# Interface mutations in a minibinder against a bacterial tetratricopeptide repeat protein

The target was a bacterial tetratricopeptide repeat-containing protein.

Target sequence: MEKRLAMLENLTSSGKADAFAWYALALEYKSKGRIDDALQTFSTLRDKDPGYIPMYLMAGSMLVEAGREDEARTWLHDGIERASAAGNAHARDEMTALLESIA

Starting minibinder sequence: MVRLARRLRRLLREMRRRLRRGEMSDEDIEEAHEELKRAYEEIPETGSNAYELVSAYFKAVDDAVKLSRSSLDTMLKQLEKNIDEFLKELS

Modelled complex:
Amino acid sequence: MEKRLAMLENLTSSGKADAFAWYALALEYKSKGRIDDALQTFSTLRDKDPGYIPMYLMAGSMLVEAGREDEARTWLHDGIERASAAGNAHARDEMTALLESIA
Amino acid sequence: MVRLARRLRRLLREMRRRLRRGEMSDEDIEEAHEELKRAYEEIPETGSNAYELVSAYFKAVDDAVKLSRSSLDTMLKQLEKNIDEFLKELS
Repeated sequence: MEKRLAMLENLTSSGKADAFAWYALALEYKSKGRIDDALQTFSTLRDKDPGYIPMYLMAGSMLVEAGREDEARTWLHDGIERASAAGNAHARDEMTALLESIA
Repeated sequence: MVRLARRLRRLLREMRRRLRRGEMSDEDIEEAHEELKRAYEEIPETGSNAYELVSAYFKAVDDAVKLSRSSLDTMLKQLEKNIDEFLKELS
């Protein structure tokens, strides 16, 4: 449905969107196969909230599925550092497993 | 509509409580997720921004169940907040 995408685009351009709104927008682009739009959206979220741990695994996974493994490694490595710094062992282990799968 | 949204919120709160207590196996998580999905599907589309946000957060929960169990409680929390906002819109 185009309503959800349009709503998320309006919300994120309003200047009041939280990290989750940007994350949801990236997921919407990803689900539509718009990989570069999704990646740009994840990159914008990273600039705004580099501690938003869920985006690193999701961006990495998207890039792996698209065959863009060098870019995926960068996102996953950064996410592992952020998860480790936050004491989030589960997120760290999930990203480590994905990174090892493409090593 | 209010009753359907309140039911979905109750299911979410119960799932979050069990998840945070470590009381859910993988199979329990998948069963609870299917129950949430069925409850959500009973809610009529309204076309409002609040409804569309709830749908977006459901997608994030779906992805968390499939790919990132570490983020599941965070996504469920966000979904619950948006159902609360949806309920306020209805009242």

Binding was never measured, and every structure and outcome described here is a computed prediction.

## Helix 4 near target F20 and P54

The first variant, Q78K, scored level with the starting design, which therefore remained the template, the best design so far and the basis for the next variant. Q78, on helix 4 of the binder, had rested against the aromatic ring of target F20. The lysine left that ring and only grazed target D18, so the opposite charges formed no salt bridge.

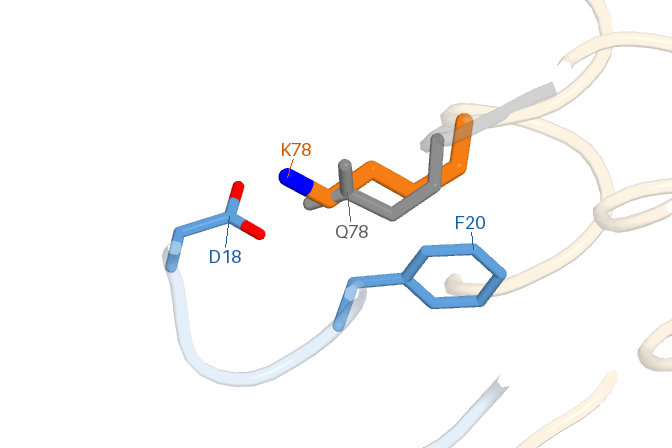
Q78K near target D18 and F20, with the old side chain in gray, the new one in orange and the target's residues in blue. Throughout, dashed lines are the polar contacts of just the one model drawn; a bond that most other predictions lack is treated as absent in the text.

Q78M likewise left the prediction about where it was, and the glutamine stayed. Although methionine often packs well on aromatic rings, it too lost the contact with target F20 and made only glancing contact with D18. The glutamine's hold on F20 apparently contributed little.

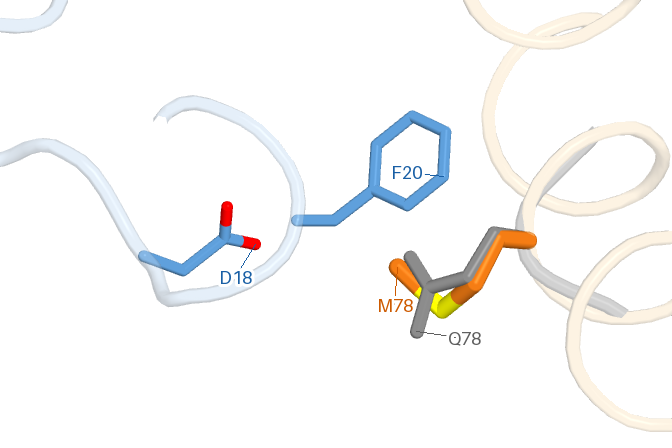
Q78M beside target D18 and F20.

The variant combining D63N and S71E was predicted to bind far worse than the template and was discarded. D63, on binder helix 3, had only skirted target L27 and M58, while S71, on helix 4, lay against target P54. The variant could not be placed reliably on the target, so its contacts were unknown. A long, charged glutamate may have fitted poorly beside P54 and near the acidic target E94, or the loss of negative charge at position 63 may have mattered. Neither mutation was tested alone.

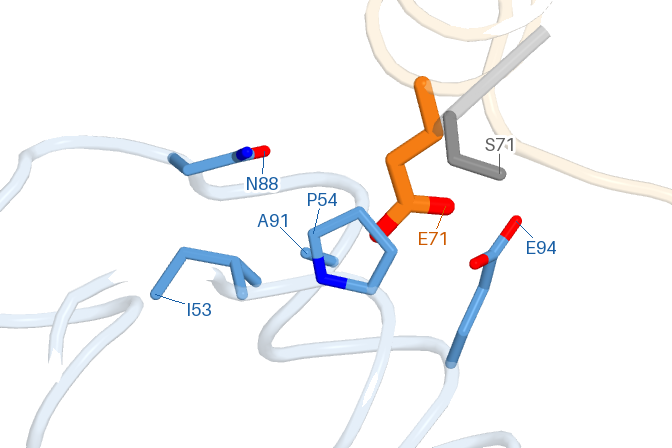
S71E, with the variant overlaid on the template's pose, among target I53, P54, N88, A91 and E94.

## The middle of helix 3

With K59L and D63E, the design came out ahead in the prediction, and both mutations entered the template. At binder position 59, leucine lay against target L27 just as lysine had. The contacts changed more at position 63, where glutamate, one methylene longer than aspartate, settled onto target L27 and M58 and formed a salt bridge with target K30. The extra reach plausibly let one side chain cover hydrophobic surface and pair its charge, although this variant did not separate the two mutations.

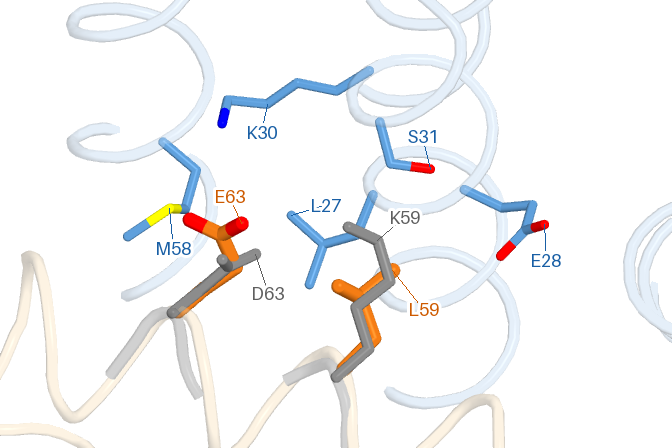
K59L and D63E with target L27, E28, K30, S31 and M58.

Y57A scored far above that template and was carried forward. The tyrosine, on helix 3, had pressed against target F20 and A24, whereas alanine touched only F20. Elsewhere, binder A56 lost its contact with target L8, and binder S68 its hydrogen bond to target E94. These losses did not explain so large a gain. One inference is that the tyrosine ring was too bulky for the space between the helices, and that a small residue with a strong helical preference let the surfaces fit more comfortably.

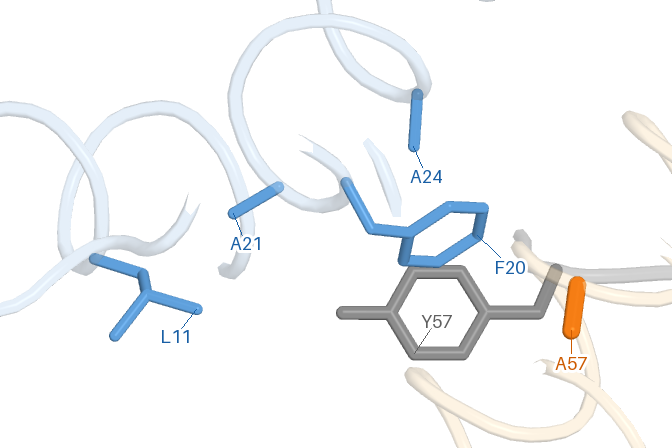
Y57A facing target L11, F20, A21 and A24.

## Helix 3 across target R4, M7 and L27

E52D together with Q78I made no appreciable difference to the prediction, and neither was kept. Binder E52, early in helix 3, had lain across target K3, R4 and M7, but the shorter aspartate reached only M7. Isoleucine at position 78 preserved the contact with target F20. Binder L67 gained a contact with target L57, and binder S68 touched and hydrogen-bonded to target E94, while binder S71 came away from target P54. These gains and losses may have offset one another.

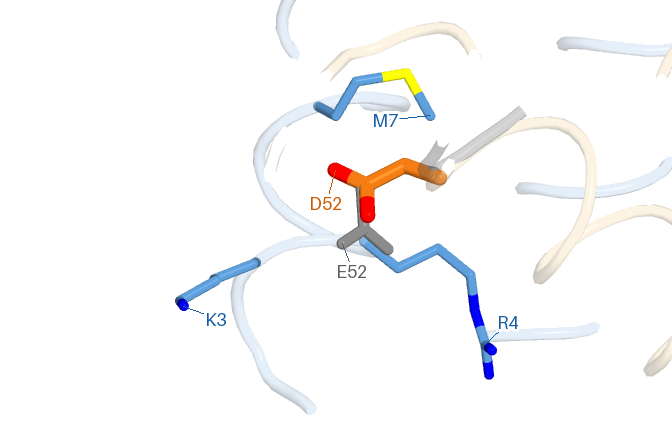
E52D alongside target K3, R4 and M7.

The variant bearing A57V and E63Y came out even with the template, which was retained. Valine met target F20 as alanine had, suggesting room for a slightly larger side chain at position 57. Tyrosine at position 63 lay against target L27, K30 and M58, and replaced the salt bridge to K30 with a hydrogen bond. Unless the two mutations masked each other, reach and a polar tip could serve here without a formal charge.

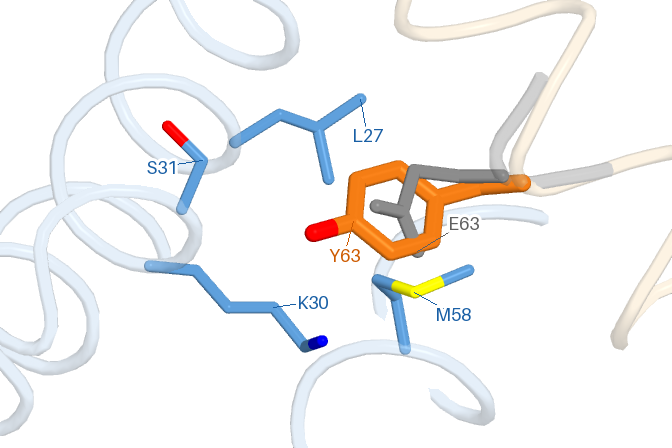
E63Y among target L27, K30, S31 and M58.

L59K, which restored the starting residue, was predicted to bind about as well as the template, so leucine stayed. The lysine contacted target L27 and E28 and hydrogen-bonded to target S31, but it also brought its positive charge close to target R4, perhaps cancelling any benefit. The neutral reversion pointed to D63E as the likelier source of the earlier joint gain, though position 57 had changed in the meantime.

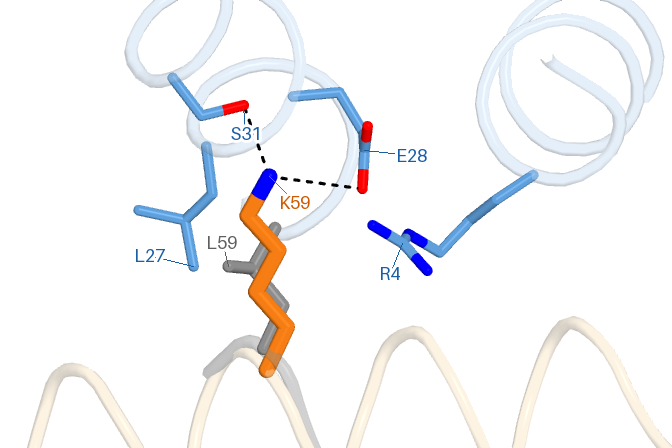
L59K with target R4, L27, E28 and S31.

Combining L59S with Q78K gave a variant that scored on a par with the template and was set aside. Serine gave up the packing on target L27 and only brushed target R4. This time binder K78 stayed on target F20 and formed a salt bridge with target D18. Either that pairing compensated for the lost packing, or neither position mattered much, as the single mutations at both had suggested.

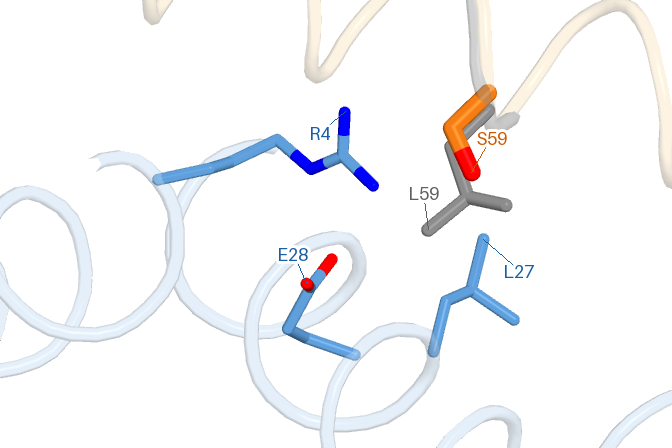
L59S near target R4, L27 and E28.

On its own, E52D came out neither ahead nor behind, and the template kept its glutamate. Of target K3, R4 and M7, the aspartate now contacted only R4. Further along the interface, binder L67 picked up target L57 and S61, and binder S68 regained its hydrogen bond to target E94. As in the paired variant, a shorter side chain seemed to redistribute the contacts without a net effect.

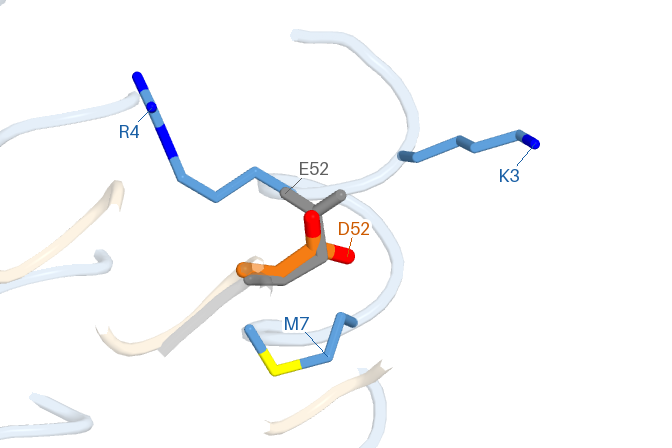
E52D as a single mutation, with target K3, R4 and M7.

For L59R, predicted binding was essentially unchanged, and the mutation was not adopted. Arginine traded the leucine's contact with target L27 for a salt bridge to target E28, while approaching the like charge of target R4. Binder position 59 thus faced hydrophobic, acidic and basic groups at once, which may explain why no single kind of side chain stood out.

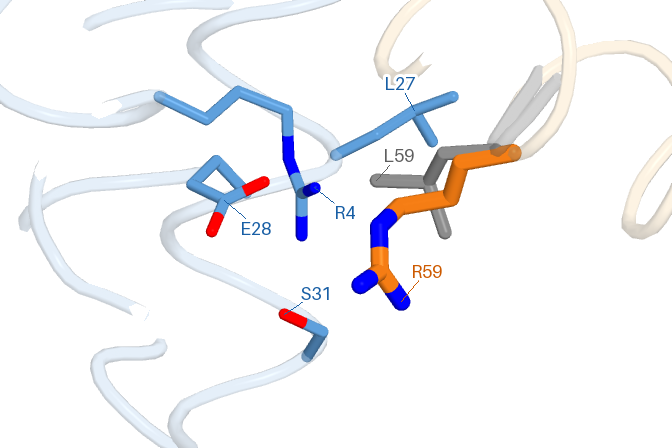
L59R amid target R4, L27, E28 and S31.

## The flanks of the interface

E52Y and S71A, introduced together, scored above the template, and this variant took its place. The tyrosine spanned target K3, R4 and M7, as glutamate had. An aromatic ring offers a broad face to methionine and to the long side chains of lysine and arginine, which may have improved the packing. On the opposite flank, alanine at position 71 lost the serine's contact with target P54 and scarcely reached target E94.

Other contacts shifted as well. Binder E45 formed a salt bridge with target K3, binder L53 reached target L11, and binder S55 added a backbone hydrogen bond with target R4. Meanwhile, binder R69 and S70 lost their backbone hydrogen bonds to target E94, and S70 left target A91. The binder appeared to lean toward the target's N-terminal helix, but the gain could not be assigned to either mutation alone.

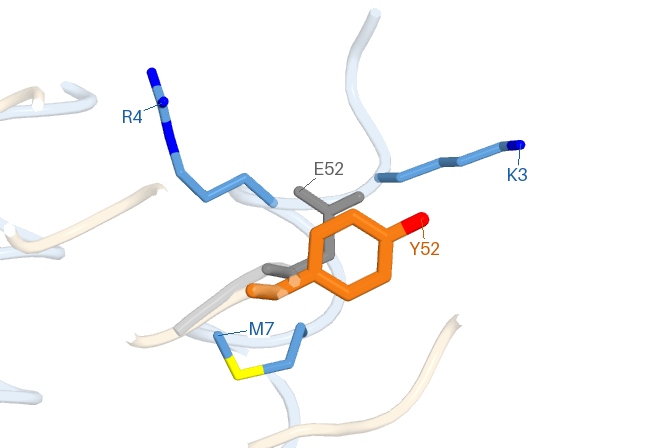
E52Y against target K3, R4 and M7.

T74F scored much the same as the new template and was not carried forward. The threonine, on helix 4, had hardly reached target P54, whereas phenylalanine packed against both P54 and the target's own Y52. Binder S70 exchanged its contact with target H90 for one with A91 and hydrogen-bonded to target E94. The contacts did not reveal why the added packing brought no advantage.

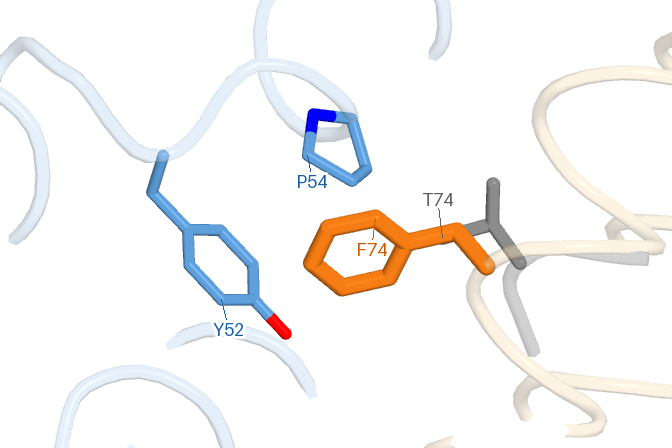
T74F beside target Y52 and P54.

With L53R, the prediction again held steady, and leucine was retained. On helix 3, L53 had contacted target M7 and L11. Arginine kept M7, lost L11 and extended to form a salt bridge with target D18. Its aliphatic stem probably did part of the leucine's work, while the charge pair made up the remainder.

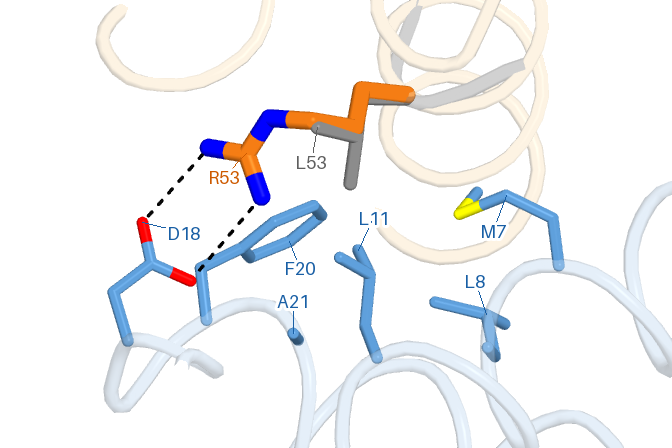
L53R among target M7, L8, L11, D18, F20 and A21.

The pair V2R and L59K came out level in the prediction, leaving the template as it was. Position 2, on binder helix 1, had no lasting contact with the target as either valine or arginine. Lysine at position 59 kept the leucine's contacts with target R4, L27 and E28, again combining a hydrogen bond to target S31 with a like charge near R4. Binder S55 lost its backbone hydrogen bond with R4, while binder R69 and S70 recovered theirs with target E94, and S70 returned to target A91. The changes at the two flanks may have balanced.

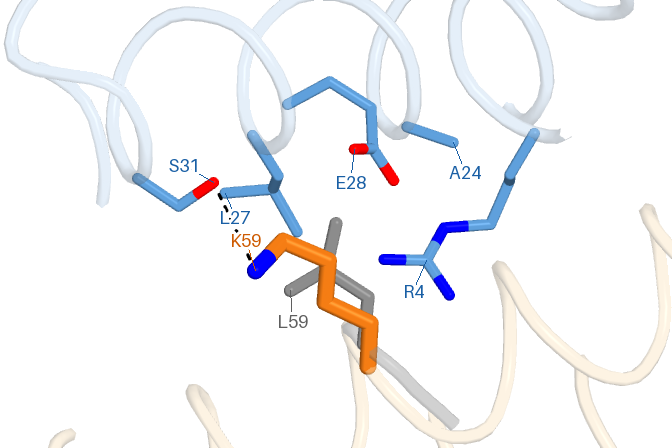
L59K with target R4, A24, L27, E28 and S31.

E45N was predicted to bind about as well as the template and was not kept. The glutamate, in the binder loop preceding helix 3, had formed a salt bridge with target K3, whereas asparagine made no persistent contact. That bridge appeared to be worth little, as is common for charge pairs exposed to water.

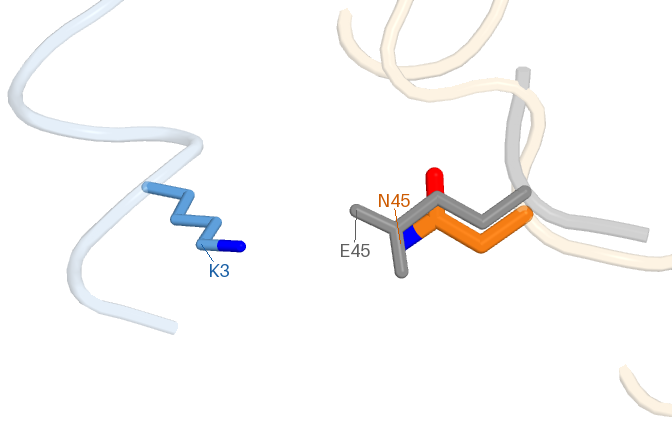
E45N near target K3.

## The interface as a whole

The best design overall was the template established by E52Y and S71A, which also carried Y57A, K59L and D63E. It was predicted to bind far better than the starting design, and its interface was modelled with confidence.

Final sequence: MVRLARRLRRLLREMRRRLRRGEMSDEDIEEAHEELKRAYEEIPETGSNAYYLVSAAFLAVDEAVKLSRSALDTMLKQLEKNIDEFLKELS

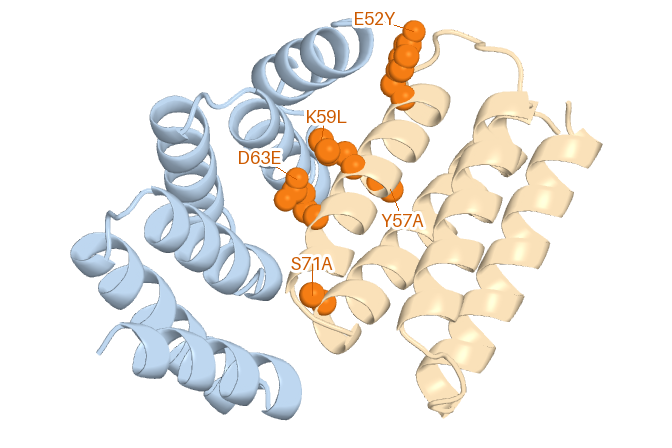
The final complex, with the target in pale blue, the binder in pale orange and the side chains that differ from the start as orange spheres.

The predictions favored an interface carried mainly by binder helix 3. At its center, binder A56, A57 and A60 lay against target F20, and replacing tyrosine with alanine at position 57 gave the only gain traced to a single mutation. Position 63 appeared to suit a long side chain with a polar tip, such as glutamate, able to cover target L27 and M58 and reach K30. Tyrosine at position 52, over target K3, R4 and M7, was favored in combination with alanine at position 71. Binder N49, S55, L67, S68, S70 and M75 also contacted the target but, like A56 and A60, were never varied.

Binder positions 45, 53, 59, 74 and 78 tolerated the substitutions tried, and new salt bridges from positions 53, 59 and 78 brought no predicted advantage. The predictions argued against a bulky ring at position 57, and against pairing a short, neutral asparagine at position 63 with a glutamate at position 71. On the whole, they favored small residues facing target F20, flanked by longer ones that reached the mixed hydrophobic and charged surfaces on either side.